Nanobody edits against a PaaI family thioesterase

The target is a PaaI family thioesterase from Sphingomonadaceae.

Target sequence: MRIQPNGKTTARVRIVPERKHSNLADNVHGGISLAFADIALFAAARTLGIAMGPRTVTVDLSMQFVGAGRLDEPLDAEVEIVRDTKHLVFLRGRLVQAPAEAGSDSPHIVASFSGMLKKGG

Starting nanobody, numbered sequentially like the target: QVQLVESGGGLVQAGGSLRLSCAASGSIDNIIMMGWYRQAPGKERELVAAILLSSGITYYADSVKGRFTISRDNAKNTVYLQMNSLKPEDTAVYYCAAFDFSDMLLYWGQGTQVTVSS

Predicted starting complex, target first:
Amino acid sequence: MRIQPNGKTTARVRIVPERKHSNLADNVHGGISLAFADIALFAAARTLGIAMGPRTVTVDLSMQFVGAGRLDEPLDAEVEIVRDTKHLVFLRGRLVQAPAEAGSDSPHIVASFSGMLKKGG
Amino acid sequence: QVQLVESGGGLVQAGGSLRLSCAASGSIDNIIMMGWYRQAPGKERELVAAILLSSGITYYADSVKGRFTISRDNAKNTVYLQMNSLKPEDTAVYYCAAFDFSDMLLYWGQGTQVTVSS
């Protein structure tokens, strides 16, 4: 998993979802996407310098599955801090992959999401 | 490695209920999500319900919202799917799945058949 800032309030978190089982791993984008979005909220907030304690938790995650994710290719969470308050961090993002069509500038959108972290301390 | 064992599938009449269970064992310290997928013949496997284990936040597919409830017993490392008001369209093999943060892999159970007769 690689993480980098993508602006003052945006970060990109990358994983490569792998196929490990031949008969049962056909459509994993929903489960992987949900788990990855949760990780990405925390990773992005930390990388962007949001002051968070060790008891920080996800208190909301709303997700829309837009398209099928491709296994064995990079999957990026593009995460934006919407608002940082005393007790809460509001975030939104997308899960994207490289365009399905060669030469296209439009990313393949796997999911959109919004989330909220409660700072702990 | 993570092992997932499903139980609770079977044959039920439309309007009935079933409760599925999935027990996780093995190297489970880094499992952060558990959930249920289903696959009907000739169709793609779809996410039905999921729960994030630390926060308890749940997700439901629109087709099951209000009828199915996912819950967990963290002491037993077990998740449950309570399926109420079952319809013939719910007929499928139901698979337990778990996401391990440490290796970024989704682990699968062997599946349990649910058949809803009209």

All structures, and all gains, losses and ties in binding, are computed rather than measured.

1. Problem: Characterise the effect of the binder edits M33F+L105R on binding. Solution: Strongly unfavourable, by prediction. M33 in CDR1 rests against target G31 and L105 in CDR3 against target K20, but the mutant finds no reliable pose. A rigid ring may fit poorly against the helix at G31. The starting design remains the parent sequence.

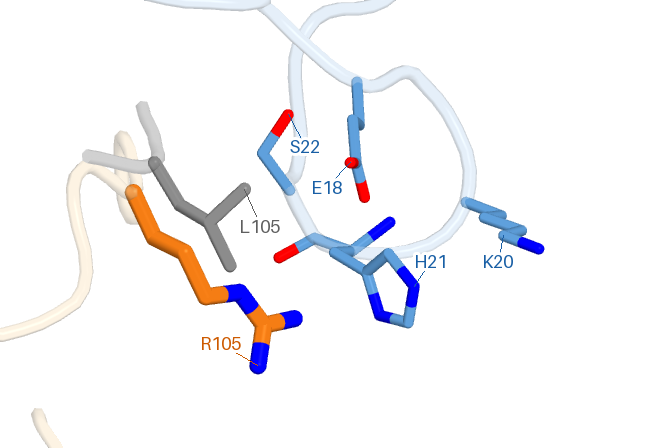
L105R beside target E18, K20, H21 and S22, with the old side chain gray, the new one orange and target residues blue. Throughout, dashed lines are the polar contacts of just the one model drawn; a bond that most other predictions lack is treated as absent in the text.

2. Problem: Would you expect I32L+I57F+F99W+L105G to loosen the binder's hold? Solution: Yes, the modelled hold loosens greatly, and no dependable pose remains. Binder I32 (CDR1) and F99 (CDR3) share target helix residue A35, while I57 (CDR2) lies along target strand T58–D60. Reshaping these contacts and removing the side chain at 105 may spoil the fit, though no single edit can be blamed.

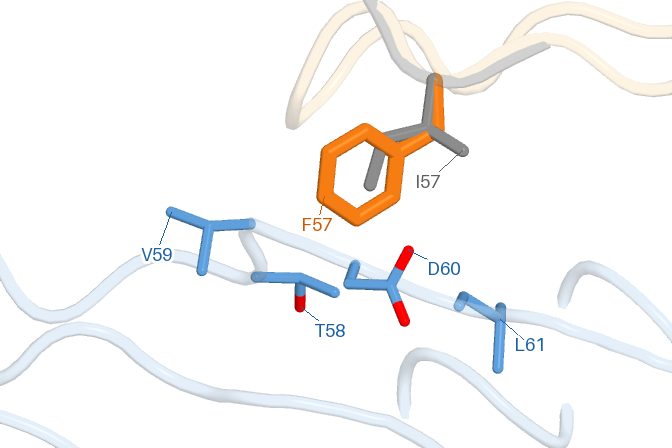
I57F, overlaid on the parent's pose, near target T58–L61.

3. Problem: Is the D29S+M33E mutant predicted to be the better binder? Solution: No, it is predicted to be far worse and cannot be placed with confidence. Both edits are in CDR1. D29 has no lasting target contact, so suspicion falls on E33, which could bury a charge against target G31.

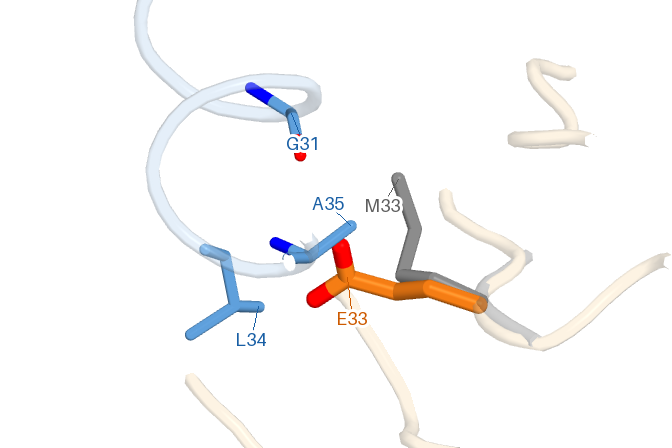
M33E, overlaid on the parent's pose, near target G31, L34 and A35.

4. Problem: State whether S55A+I57M, both in CDR2, is favourable or unfavourable for binding. Solution: Unfavourable in the model, with an uncertain pose. S55 grazes target T58, and I57 covers target T58–D60. Losing a hydroxyl, or trading a branched side chain for a flexible one, may unsettle the loop on this strand.

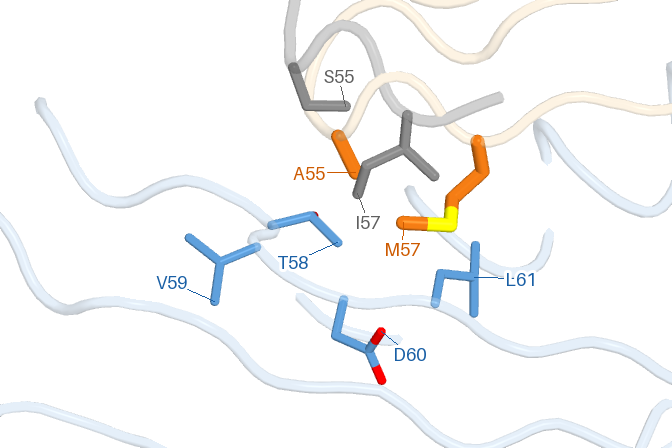
S55A and I57M beside target T58–L61.

5. Problem: After S55E+L106I, does the binder bind more or less avidly? Solution: Much less avidly, the prediction says, and without a settled pose. E55 could bring a charge near target T58, while isoleucine moves the branch point of CDR3's L106, which leans on target I32. Either might be responsible.

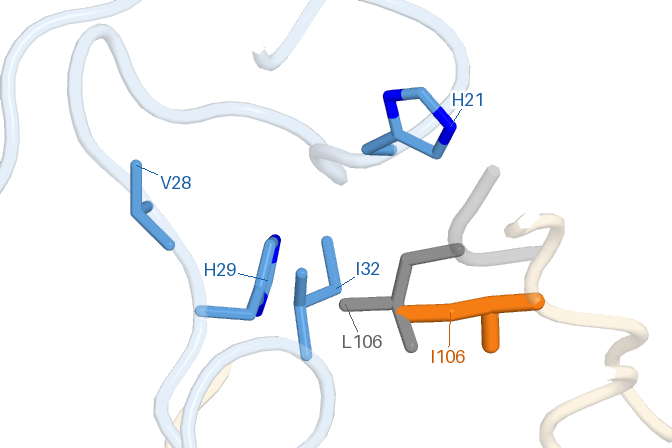
L106I beside target H21, V28, H29 and I32.

6. Problem: Does L105S+L106F weaken the interaction? Solution: No, the computed interaction tightens. Position 105 exchanges target K20 for H21. F106 keeps the contact with target I32 and adds H29 and G31, and the binder's framework Y37 gains a hydrogen bond to target H29. The broad ring plausibly covers this patch better, although the edits are not separated. This mutant becomes the parent sequence.

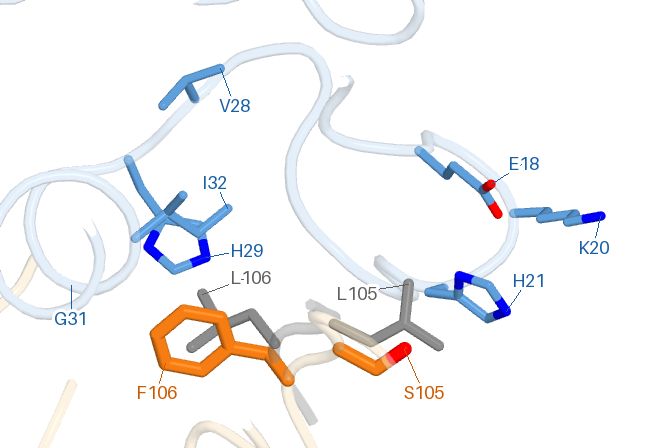
L105S and L106F among target E18, K20, H21, V28, H29, G31 and I32.

7. Problem: Characterise the effect of I32M+F101V+D103Q+S105T on binding. Solution: Predicted binding suffers badly, and no clear pose emerges. In the parent, binder I32 meets target A35 and I39, F101 meets target M1 and I39, and D103 and S105 lie by target H21. Altering both partners of I39 may disrupt nonpolar packing, but four edits leave the cause open.

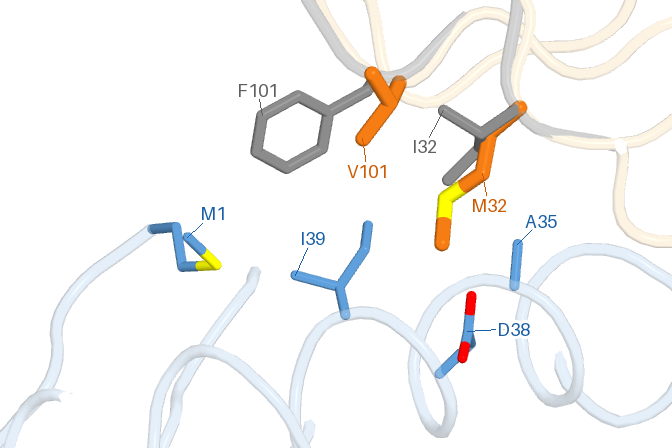
I32M and F101V near target M1, A35, D38 and I39.

8. Problem: Would you expect A50D+S55T to loosen the binder's hold? Solution: Yes, the predicted hold is far looser, with no trustworthy pose. A50 in CDR2 only brushes target L34, a greasy neighbour for aspartate. S55 now sits against target T58, where an extra methyl might crowd it.

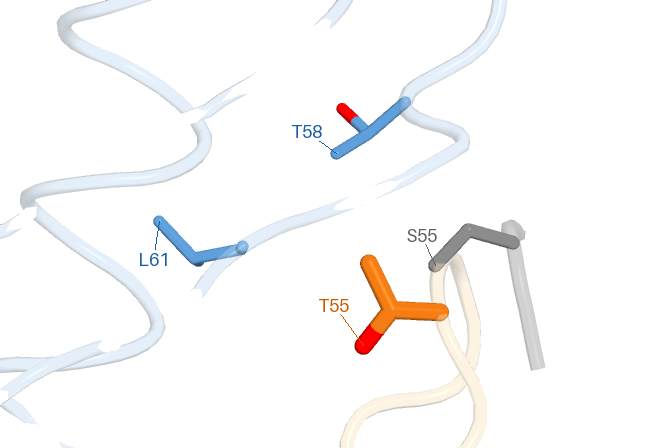
S55T beside target T58 and L61.

9. Problem: Is the Y59L+F99D mutant predicted to be the better binder? Solution: No, it is predicted to be much worse, and its placement is unresolved. Two rings disappear: Y59 in CDR2, against target F65, and F99, against target A35. Leucine offers less surface, and aspartate probably suits the nonpolar helix face poorly.

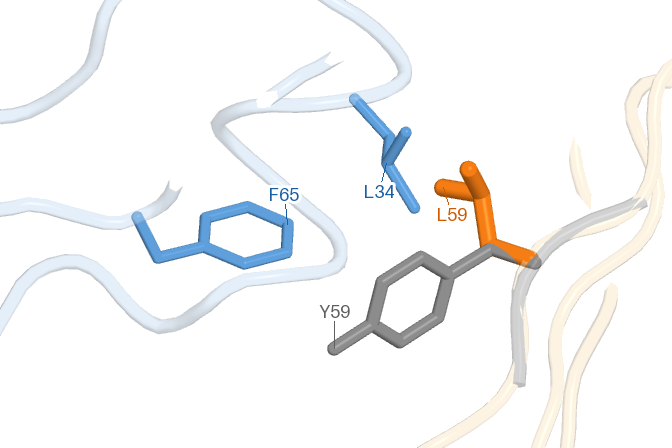
Y59L, overlaid on the parent's pose, near target L34 and F65.

10. Problem: State whether F99Y+F106D is favourable or unfavourable for binding. Solution: Very unfavourable, as computed, with no firm pose. Y99 adds a hydroxyl to the ring facing target A35. D106 replaces the ring covering target H29, G31 and I32 with a small charged group, probably the more disruptive change.

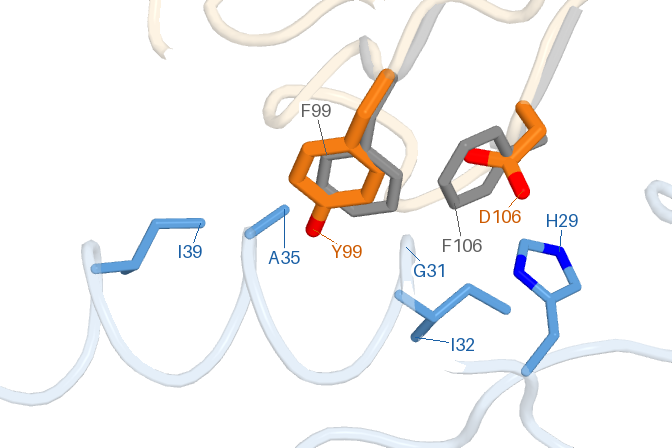
F99Y and F106D, overlaid on the parent's pose, near target H29, G31, I32, A35 and I39.

11. Problem: After S55T+F106L, does the binder bind more or less avidly? Solution: Far less avidly in the model, which cannot dock it reliably. Leucine may cover target H29, G31 and I32 less fully. However, the starting design holds a pose with L106, and S55T also appears in mutant 8, so threonine beside target T58 is a suspect.

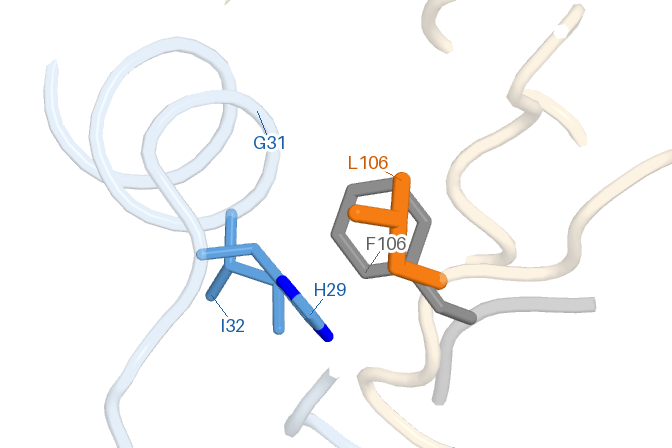
F106L beside target H29, G31 and I32.

12. Problem: Does L52Y+F106T weaken the interaction? Solution: Yes, it sharply weakens the predicted interaction and leaves the pose undetermined. Tyrosine may be too bulky where CDR2's L52 meets target D38, and threonine too small to replace the ring over target G31 and I32.

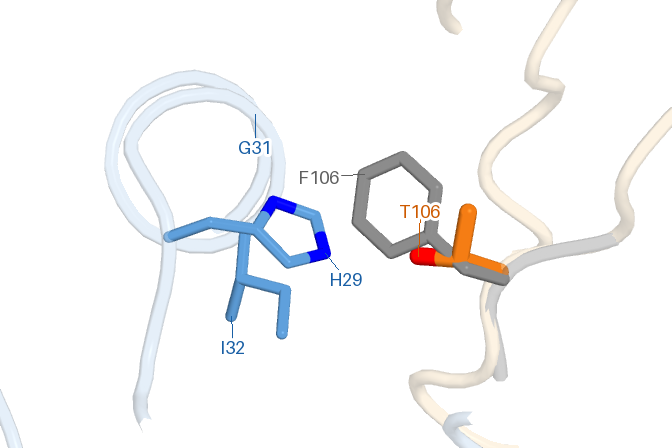
F106T, overlaid on the parent's pose, near target H29, G31 and I32.

13. Problem: Characterise the effect of S54R+M104F on binding. Solution: Favourable: predicted binding improves. S54 in CDR2 has no regular partner, whereas the longer R54 reaches target F42. F104 in CDR3 keeps methionine's contact with target I15 and adds target M1. Both extend the packing, so either may contribute. This mutant becomes the parent sequence.

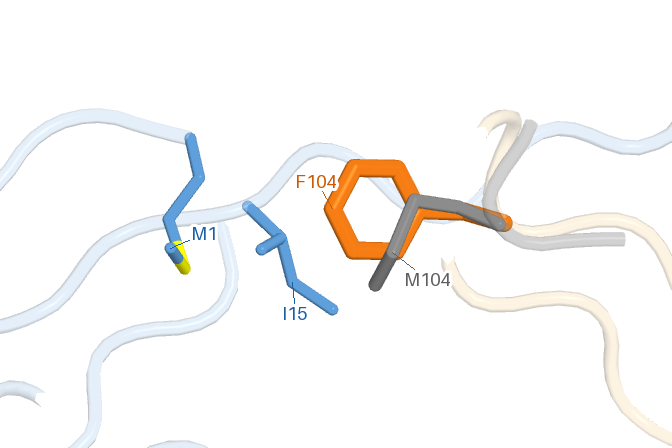
M104F beside target M1 and I15.

14. Problem: Would you expect M33Q+F101Y+S105R+F106L to loosen the binder's hold? Solution: Yes, the modelled hold loosens, although a pose persists. Q33 hydrogen-bonds to the backbone of target G31 and A35, and R105 to target N23. Meanwhile Y101 loses target M1, L106 swaps target G31 for V28, and binder I32 leaves target A35. The new polar bonds perhaps fail to repay the lost packing and the cost of shedding water.

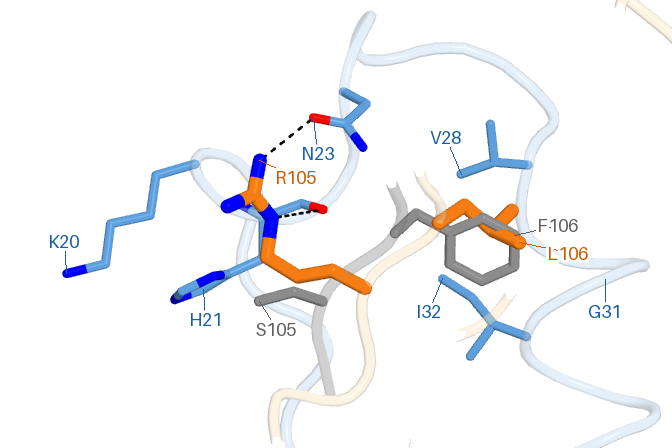
S105R and F106L among target K20, H21, N23, V28, G31 and I32.

15. Problem: Is the I57V+Y59W mutant predicted to be the better binder? Solution: No, it is predicted to be comparable. W59 keeps target F65, adds target L34 and hydrogen-bonds to the backbone of target M63. Binder S55 trades packing on target T58 for a bond to its backbone. The shorter binder V57 gives up T58, and binder I32 and L52 lose target A35 and L34 respectively. Gains and losses seem to cancel, and the parent sequence stays.

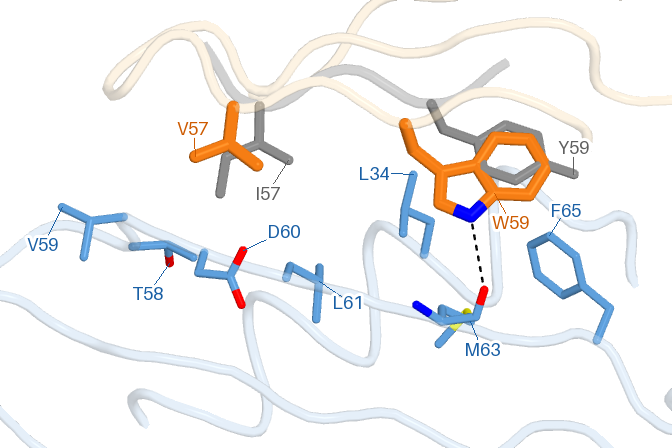
I57V and Y59W beside target L34, T58–L61, M63 and F65.

16. Problem: State whether I57V+Y59W+F101R+D103E is favourable or unfavourable for binding. Solution: Favourable, by prediction. The pose shifts, W59 makes the same contacts as in mutant 15, and binder V57 retains only target V59. Binder R54 gains a hydrogen bond to the backbone of target P54. Since I57V+Y59W alone is neutral, F101R+D103E appears to tip the balance. The contacts do not explain why: R101 loses target M1 and merely skims I39, and position 103 still has no stable partner. All four edits are kept.

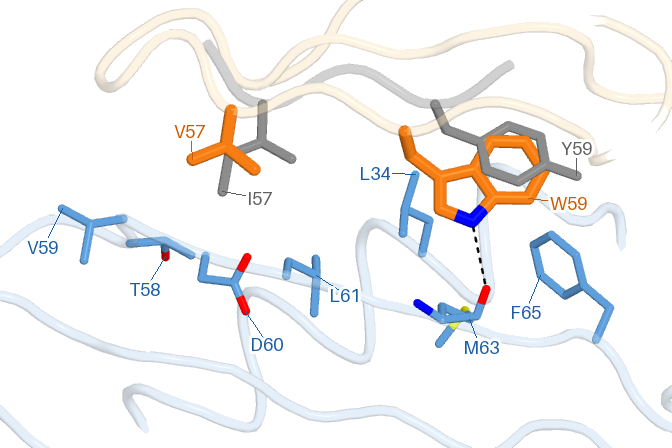
I57V and Y59W near target L34, T58–L61, M63 and F65.

Mutant 16 is the best design overall, predicted to bind far better than the start, with moderate confidence in its interface. It carries S54R+I57V+Y59W+F101R+D103E+M104F+L105S+L106F.

Final sequence: QVQLVESGGGLVQAGGSLRLSCAASGSIDNIIMMGWYRQAPGKERELVAAILLRSGVTWYADSVKGRFTISRDNAKNTVYLQMNSLKPEDTAVYYCAAFDRSEFSFYWGQGTQVTVSS

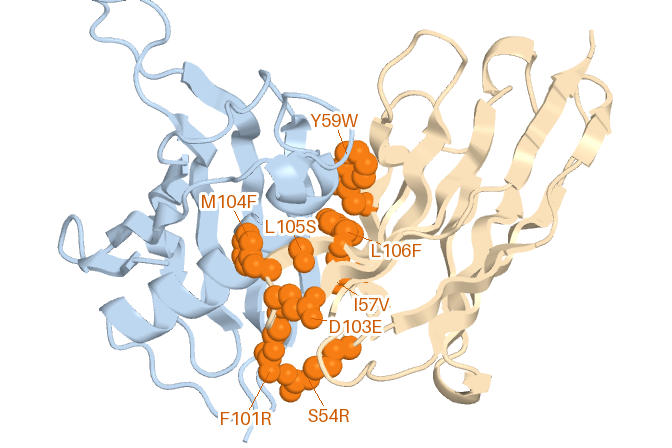
The final complex, with the target pale blue, the binder pale orange and side chains that differ from the start as orange spheres.

The predictions favour nonpolar cover for the target helix spanning G31–I39, supplied by binder I32, M33, L52, F99 and F106. They also favour a ring at binder 104, which ends up against target I15, H21, F36 and I39, and an aromatic at binder 59 against target F65, where tryptophan reaches L34 too.

The favoured polar contacts mostly meet the target's backbone: binder Y37 bonds to G31, R54 to P54, S55 to T58 and W59 to M63. Along the target strand, the models prefer serine at binder 55 and a branched aliphatic residue at 57. Charge is tolerated at binder 54, 101 and 103.

The predictions argue against acidic residues at binder 33, 50, 99 and 106, against replacing S55 or F106, and against assuming that extra hydrogen bonds make up for lost packing. Every mutant combines edits, so these preferences for individual positions remain inferences.